# Substitutions in a minibinder against a Streptomyces sviceus RidA family protein

A site built from β-strands and neighbouring helices poses two chemical problems at once: its backbone groups need hydrogen-bond partners, and its apolar side chains need covering. The target here, a RidA family protein from Streptomyces sviceus, presents such a site. The starting design, a 93-residue minibinder, meets it with two helices and a C-terminal strand that pairs with the target's strands. All structures and binding outcomes below come from prediction, not measurement.

Target sequence: MSELTRIPAPDGVAPAAQYSHVVLGRGRFVAVSGQVAVDEDGKVVGEGDAAAQARQVFENLRRCLAAAGATFDEVLKLTYFVTDMAHLPAIRAARAAHIPDARLPAGDRGVRRGGRVNRRPQQARGA

Starting binder sequence: GEDDDEEEEIVLSEFDSFDELFEFVVDKIEEKLGEELDEDQRDIIRDALLFEALISGDDVITESDIEQLVRKLVLFFSKKGSVFIQMIVVVLN

Predicted complex (target, then binder):
């Protein structure tokens, strides 16, 4: 039984739509190494298709969690690396199949800024 | 401090510092991609390598760990890859 304490929007902190600001836990620390969109044979899935890749990555994460006796309910923090920030909606859609909004982990950061990142100045992420 | 090549496993004995290991990993990735990496890509490699170092805890980062990371990042930076996700979990008892 795993139950994290989530504080999605602490007093005085602007709410976030895609993550909880604070997630507290106590127990065994388990980290899962970065996952990429390969199947069990090491073959690329969803080449050129961020949504398909995100779905495969979340399935790989699910299997890693299962090996540790865990589920997405115990995820404290997710860190996303993407080649293009425009891929974040696809990642968030794939995440939604595994993590309901009420259980969002802390941190939702697209880290990456290849040469084309500057083409989306619009504020709202287009929810 | 000092040299740690006699105290640790294979990987640490080849490198005097995290920065030296980092540059080795960058060089391997650039070799396999056939292109130089920019500062943003290098920052991603640094973050990913730091994560691997942190999750080693009392364990040693092995050559196999580094090889796997390199393969994943080569895929991620190639035209075939788009997504690389790391995760921290607390299993509550």
């Amino acid at each position: 039984m795993s139950e994290l304490t989530r504080i999605p929007a602490p007093d005085g902190v602007a709410p976030a739509a895609q993550y909880s600001h604070v997630v507290l836990g106590r127990g065994r620390f388990v980290a899962v190494s970065g996952q990429v969109a390969v199947d069990e044979d090491g073959k690329v899935v969803g080449e050129g298709d961020a949504a398909a890749q995100a779905r495969q990555v979340f399935e790989n994460l699910r299997r890693c969690l299962a090996a540790a006796g865990a589920t997405f309910d115990e995820v404290l923090k997710l860190t996303y690396f993407v080649t293009d920030m425009a891929h974040l909606p696809a990642i968030r859609a794939a995440r939604a199949a595994h993590i309901p909004d009420a259980r969002l982990p802390a941190g939702d950061r697209g880290v990456r800024r290849g040469g084309r990142v500057n083409r989306r100045p619009q504020q709202a992420r287009g929810a | 401090g000092e040299d740690d090549d006699e105290e640790e496993e294979i990987v640490l004995s080849e490198f005097d510092s995290f920065d030296e290991l980092f540059e080795f990993v960058v060089d391997k990735i650039e070799e396999k991609l056939g292109e130089e990496l920019d500062e943003d890509q290098r920052d991603i490699i640094r973050d990913a390598l730091l994560f691997e170092a942190l999750i080693s805890g009392d364990d040693v980062i092995t050559e196999s760990d580094i090889e796997q990371l390199v393969r994943k990042l080569v895929l991620f930076f190639s035209k075939k890859g788009s997504v690389f996700i790391q995760m921290i979990v607390v299993v509550l008892n």

Each step alters the best design so far, called the reference. Substituted residues always belong to the binder, and the residues they contact to the target.

## Step 1: I85A + V89T + N93L

In the binder's strand, Ile85 lies against the target's Val57, Phe58, Leu61 and Tyr80, and Val89 against Val30, Leu65, Glu74 and Val75. Terminal Asn93 grazes Arg28. Introduced together, the substitutions produce a predicted loss in binding. The binder can no longer be placed reliably, perhaps because its strand loses apolar bulk and gains a hydroxyl. The starting design remains the reference.

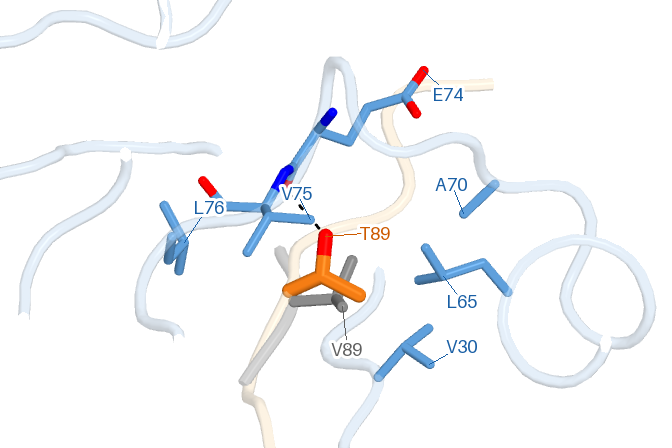
V89T near the target's Val30, Leu65 and Glu74, with the old side chain gray, the new one orange and target residues blue. The close-ups each come from a single predicted structure, whose polar contacts are dashed; only those that persist from model to model count as bonds in the text.

## Step 2: F84I + V89F + V91E

Along the same strand, Phe84 covers the target's Gly34, Val36 and Phe81, Val89 faces Val30 and Leu65, and Val91 meets Arg28 and Val30. The variant's predicted affinity is lower than the reference's. Again the binding mode is uncertain. Crowding at position 89 or charge beside Val30 could be responsible.

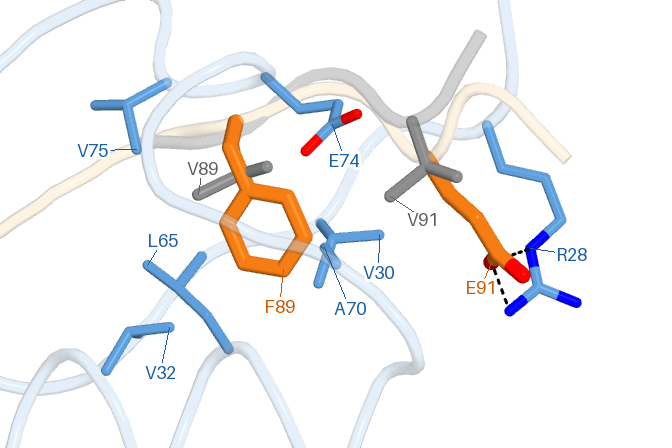
V89F and V91E near the target's Arg28, Val30 and Leu65.

## Step 3: M87A

Met87 reaches from the strand into a pocket formed by the target's Val32, Leu61, Leu65, Val75 and Leu78. On this prediction, M87A would leave binding about the same, so methionine stays. Alanine touches only Val32 but keeps the backbone hydrogen bond to it, suggesting that the pocket need not be full.

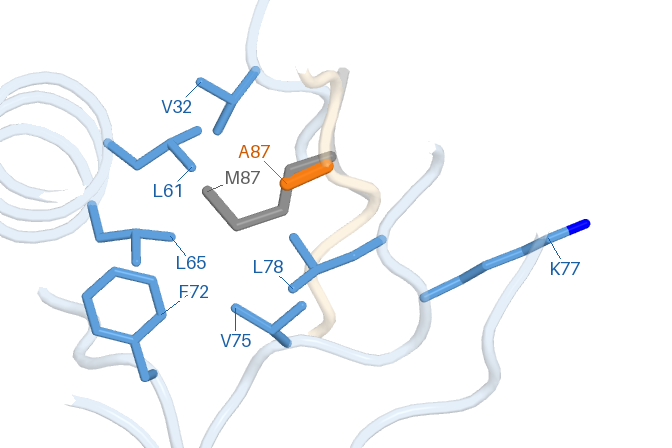
M87A among the target's Val32, Leu61, Leu65 and Leu78.

## Step 4: K72Q + F76Y + S82H

In the binder's fourth helix, Lys72 hydrogen-bonds to the backbone of the target's Gly34, and Phe76 rests on Phe81, Val82 and Thr83. Loop residue Ser82 meets Ala50 and Gln53. In the model, this form performs worse than the reference. No dependable arrangement emerges, leaving the cause unresolved.

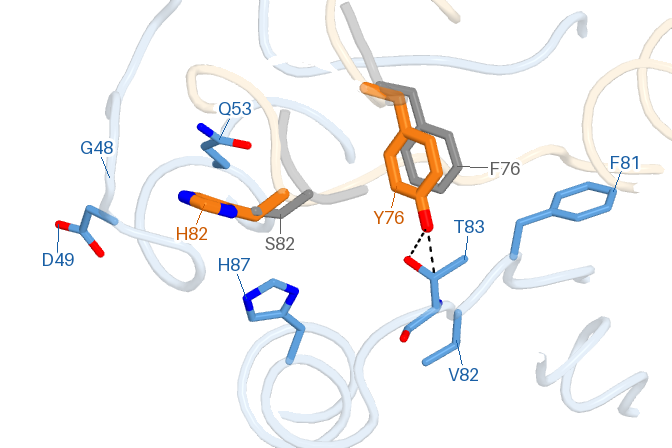
S82H and F76Y near the target's Gln53, Phe81 and Thr83.

## Step 5: N93D

The binder's terminal Asn93 only brushes the target's Arg28. N93D produces essentially no change in predicted binding and is not retained. Aspartate skims Gly27 and Arg28, probably too loosely to profit from the opposite charge.

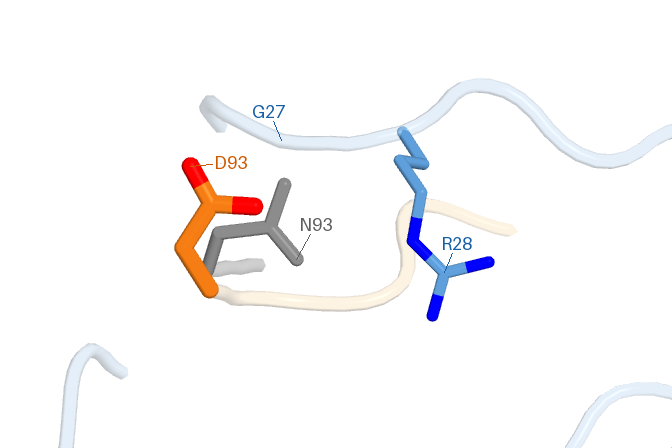
N93D beside the target's Gly27 and Arg28.

## Step 6: I55V + S82L + I88V

Ile55, in the third helix, touches the target's Ala31. Ser82 meets Ala50 and Gln53, and strand residue Ile88 lies on Phe29. Computed affinity is higher, and the variant becomes the reference. Val55 keeps Ala31, and Val88 shifts its packing to Leu76. Leu82 spreads across Gly48, Ala50, Gln53 and His87 and adds a backbone hydrogen bond with Thr83. That wider coverage is a plausible cause, though it is not isolated.

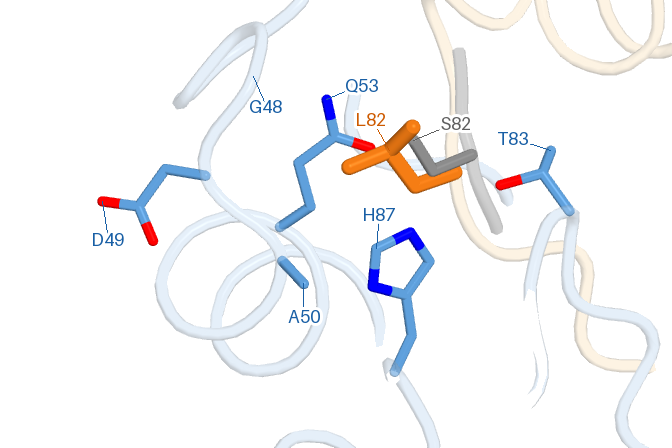
S82L among the target's Gly48, Ala50, Gln53 and His87.

## Step 7: F84M

Phe84 covers the target's Gly34, Val36 and Phe81. F84M is predicted to make binding little different, and the reference stands. Methionine reaches the same partners, so this patch apparently does not require a ring.

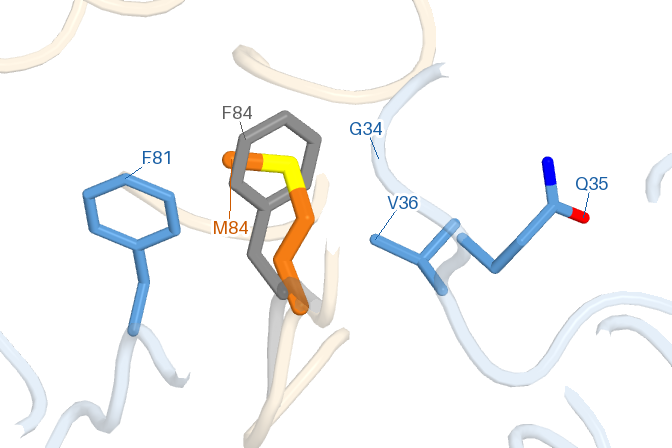
F84M against the target's Gly34, Val36 and Phe81.

## Step 8: V89A

Val89 sits among the target's Val30, Leu65, Glu74 and Val75. The alanine form performs better in the prediction and becomes the reference. Ala89 retains its backbone bond to Val30 but packs only against Glu74, while the binder's Val91 now reaches Ala70. A smaller side chain may let the strand settle in a tight space, consistent with the earlier losses involving threonine and phenylalanine.

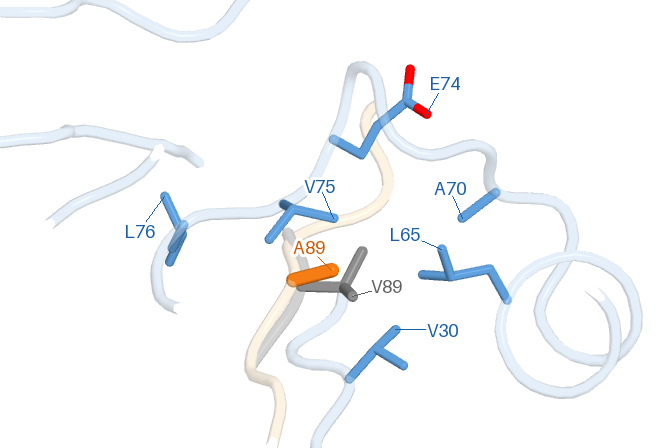
V89A near the target's Val30, Leu65, Glu74 and Val75.

## Step 9: K79S

Lys79, in the loop before the strand, leans on the target's Thr83. K79S produces no appreciable change in modelled binding and is set aside. Serine hardly reaches Thr83, implying that this contact contributes little.

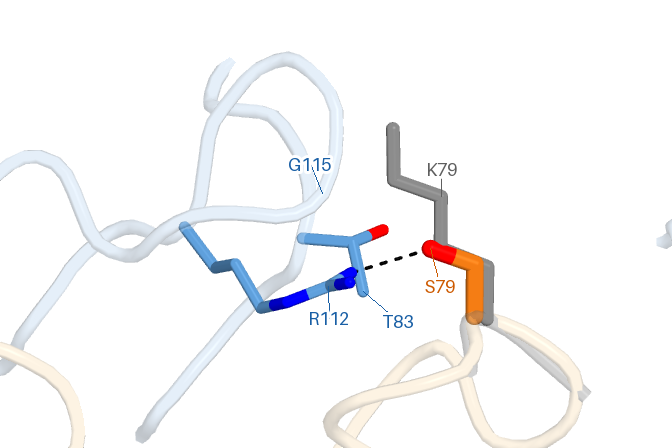
K79S near the target's Thr83 and Arg112.

## Step 10: F51H + L82P + F84Y + Q86I

Phe51, in the third helix, covers the target's Ala31, Val32 and Ser33, and Leu82 spans Ala50 and His87. Phe84 and strand residue Gln86 both touch Gly34 and Phe81. Predicted affinity is far lower than the reference's.

His51 hydrogen-bonds to the Val32 backbone, but the strand slips out of register. Pro82 moves to Val36, Tyr84 to Ala54 and Ile91, and Ile86 into the pocket previously held by the binder's Ile85. Proline, lacking an amide hydrogen, may trigger the slip by breaking the backbone pairing with Thr83.

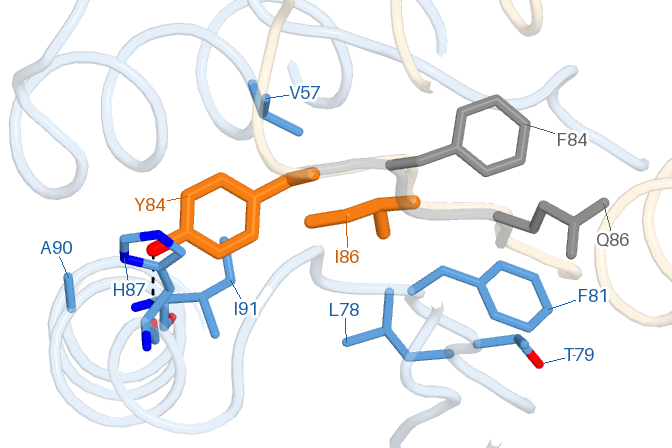
F84Y and Q86I with the target's Val57, Phe81 and Ile91.

## Step 11: R71F + F84Y

Arg71, in the fourth helix, has no lasting target contact, while Phe84 covers Gly34, Val36 and Phe81. On this prediction, the pair would make binding stronger, and both are carried forward. Tyr84 preserves the old contacts, and Phe71 reaches the target's Val38 and Gly42. The newly covered apolar surface is the likelier explanation, although neither substitution is tested alone.

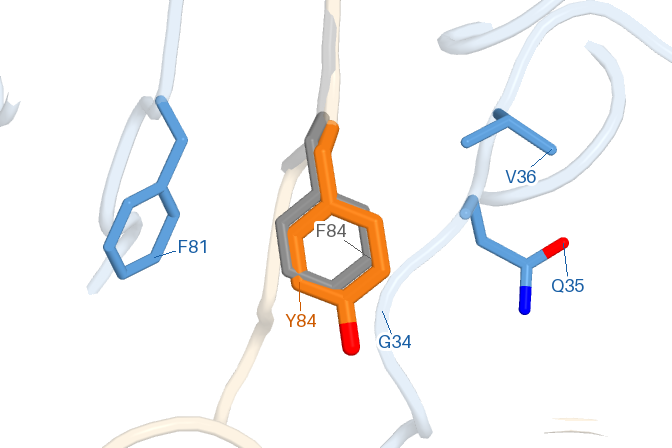
F84Y against the target's Gly34, Val36 and Phe81.

## Step 12: Q86I

Gln86 pairs through its backbone with the target's Thr79 and rests on Phe81. The Q86I form is predicted to perform worse than the reference. Isoleucine keeps both interactions, so the contacts do not explain the loss.

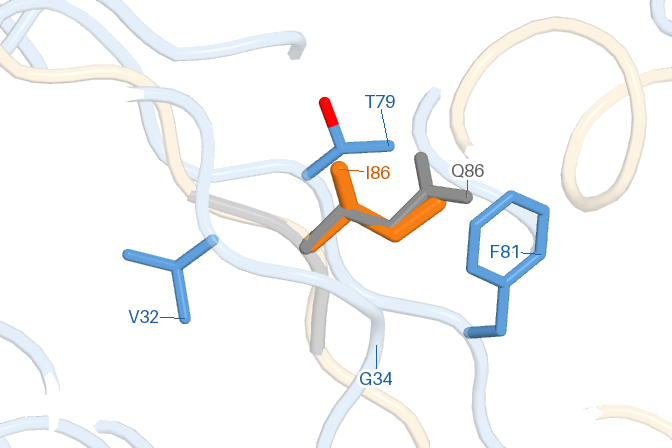
Q86I beside the target's Thr79 and Phe81.

## Step 13: D38N + L82M + M87K

Loop residue Asp38 grazes the target's Gly115 to Val117, Leu82 spans Ala50 and His87, and Met87 fills the Val32 and Leu61 pocket. These substitutions produce a large loss in predicted binding. Asn38 remains peripheral, and Met82 keeps leucine's partners. Lys87, however, leaves the pocket for Thr79, and the binder's Val88 takes its place. The strand probably shifts to avoid burying a charge.

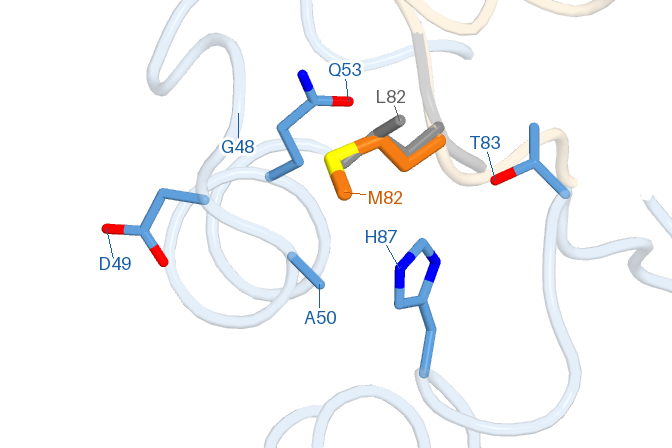
L82M near the target's Ala50, Gln53 and His87.

## Step 14: E35D + F76V + A89T

Loop residue Glu35 has no stable partner, Phe76 rests on the target's Phe81, Val82 and Thr83, and Ala89 touches Glu74. Modelled affinity is much lower than the reference's. Asp35 stays unengaged, and Val76 all but loses contact. Thr89 hydrogen-bonds to the Glu74 backbone but brings bulk back against Val30 and Leu65. Lost aromatic packing and renewed crowding may both contribute.

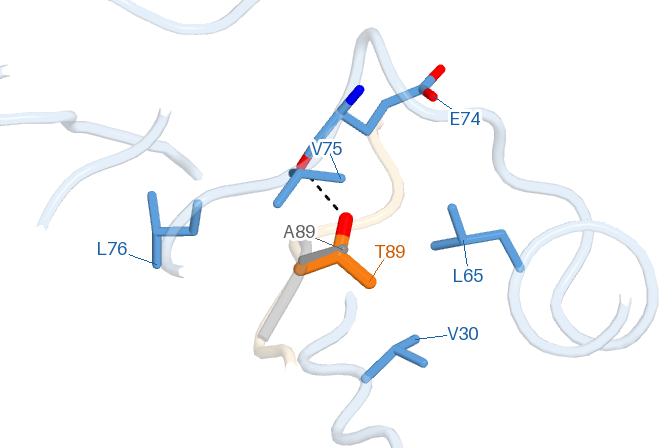
A89T among the target's Val30, Leu65 and Glu74.

## Step 15: F51H + F71W + G81A + V83M

Phe51 covers the target's Ala31 to Ser33, and Phe71 covers Val38 and Gly42. Loop residue Gly81 skims Gln53 and Thr83, while Val83, at the start of the strand, touches Ile91. The combination is predicted to strengthen binding and becomes the reference.

His51 trades packing for a hydrogen bond to the Val32 backbone, and Trp71 keeps the same partners. Ala81 gains Val36, while Met83 extends across Ala50, Gln53, Ala54, Val57 and Ile91. Fuller packing against these target helices may help, but credit cannot be divided.

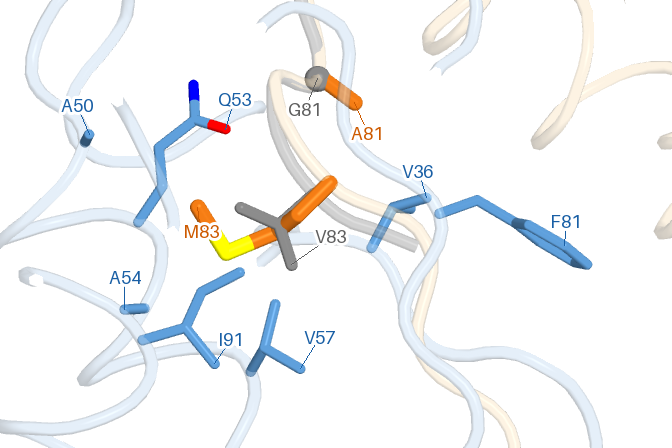
V83M and G81A near the target's Val36, Ala54, Val57 and Ile91.

## Step 16: E39S + I44T + L75M + K79R

In the third helix, Glu39 makes no regular contact and Ile44 touches the target's Phe81. Leu75, in the fourth, meets Val44, and Lys79 meets Thr83. In the model, this form performs roughly on a par with the reference, which is kept. Ser39 stays free, Thr44 keeps Phe81, and Met75 moves to Val38. Arg79 bonds to the Thr83 backbone but approaches the target's Arg113, so repulsion may offset the benefit.

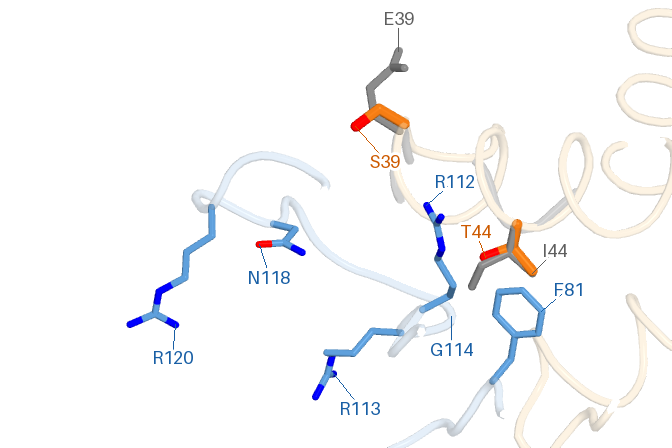
I44T and E39S with the target's Phe81, Arg112 and Arg113.

## Step 17: E36P + D38S + V90R

Loop residues Glu36 and Asp38 lack steady partners, while strand residue Val90 lies along the target's Gly25 to Gly27. The substitutions produce no clear net change in predicted binding and are dropped. Pro36 and Ser38 remain marginal. Arg90 reaches Glu3, Leu4, Arg26 and Phe29 and keeps its backbone bond to Glu74, suggesting that this position has room for a charge.

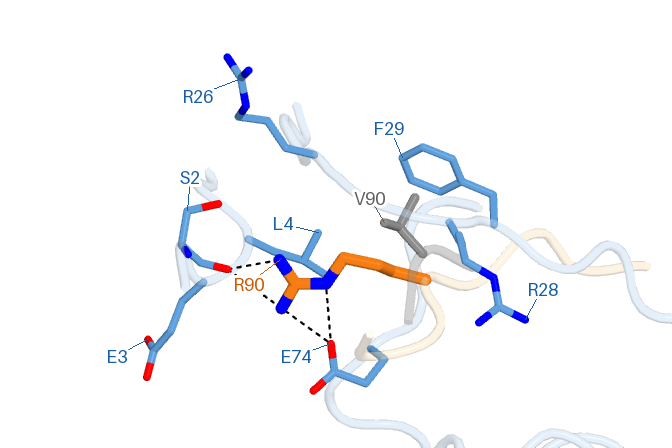
V90R near the target's Glu3, Leu4, Arg26 and Phe29.

## Step 18: D40I + I45T + Q86K + M87E

Asp40 and Ile45, in the third helix, have no persistent target contacts. Gln86 lies on the target's Thr79, and Met87 occupies its apolar pocket. The variant's expected affinity is lower than the reference's. Ile40 and Thr45 contribute little contact, and Lys86 adds Phe81. Glu87 stays in the pocket, where burying a carboxylate is probably costly, echoing the lysine variant.

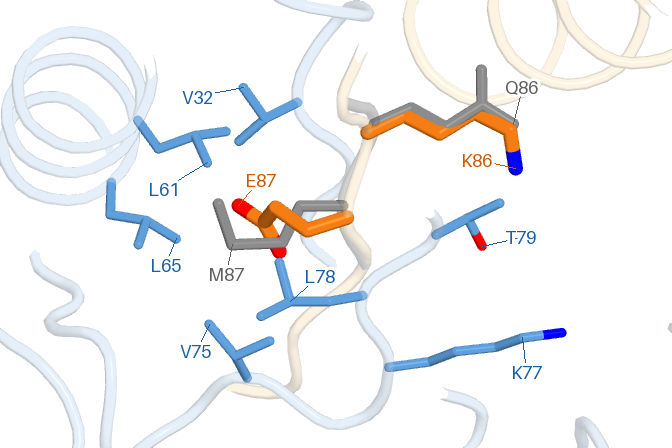
M87E and Q86K near the target's Val32, Leu61, Leu65 and Thr79.

## The resulting design and what the target favors

The best design is the reference from step 15, carrying F51H + I55V + R71W + G81A + S82L + V83M + F84Y + I88V + V89A. Its interface is modelled with confidence, and its predicted binding is far better than the starting design's.

Final binder sequence: GEDDDEEEEIVLSEFDSFDELFEFVVDKIEEKLGEELDEDQRDIIRDALLHEALVSGDDVITESDIEQLVWKLVLFFSKKALMYIQMVAVVLN

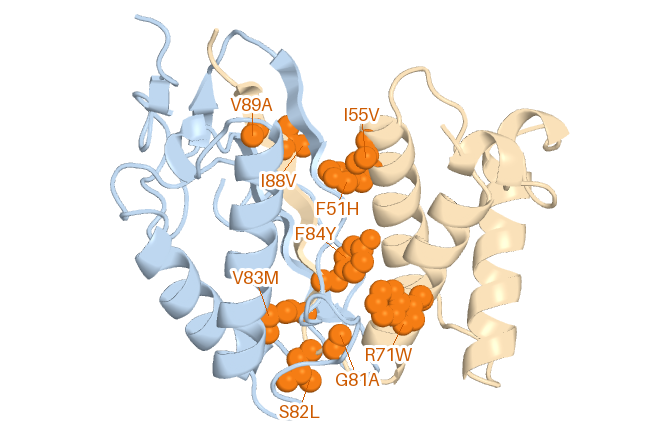
The whole final complex, with the target pale blue, the binder pale orange and side chains that differ from the start as orange spheres.

The predictions favor a binder strand, residues 83 to 91, held in register by backbone hydrogen bonds on both sides. Binder positions 82, 83 and 85 suit sizeable apolar side chains, here leucine, methionine and isoleucine, against the target's helices. Position 84 accepts phenylalanine, tyrosine or methionine, position 86 prefers glutamine to isoleucine, and position 87 tolerates methionine or alanine. At position 89, the small alanine is favored. Aromatic residues at binder positions 71 and 76 appear useful for covering the target's Val38 and Phe81, respectively.

On evidence from combined substitutions, the predictions disfavor charge at binder position 87, proline at 82, threonine or phenylalanine at 89, and smaller side chains at 76 and 85. Changes at peripheral positions such as 79 and 93 make little predicted difference.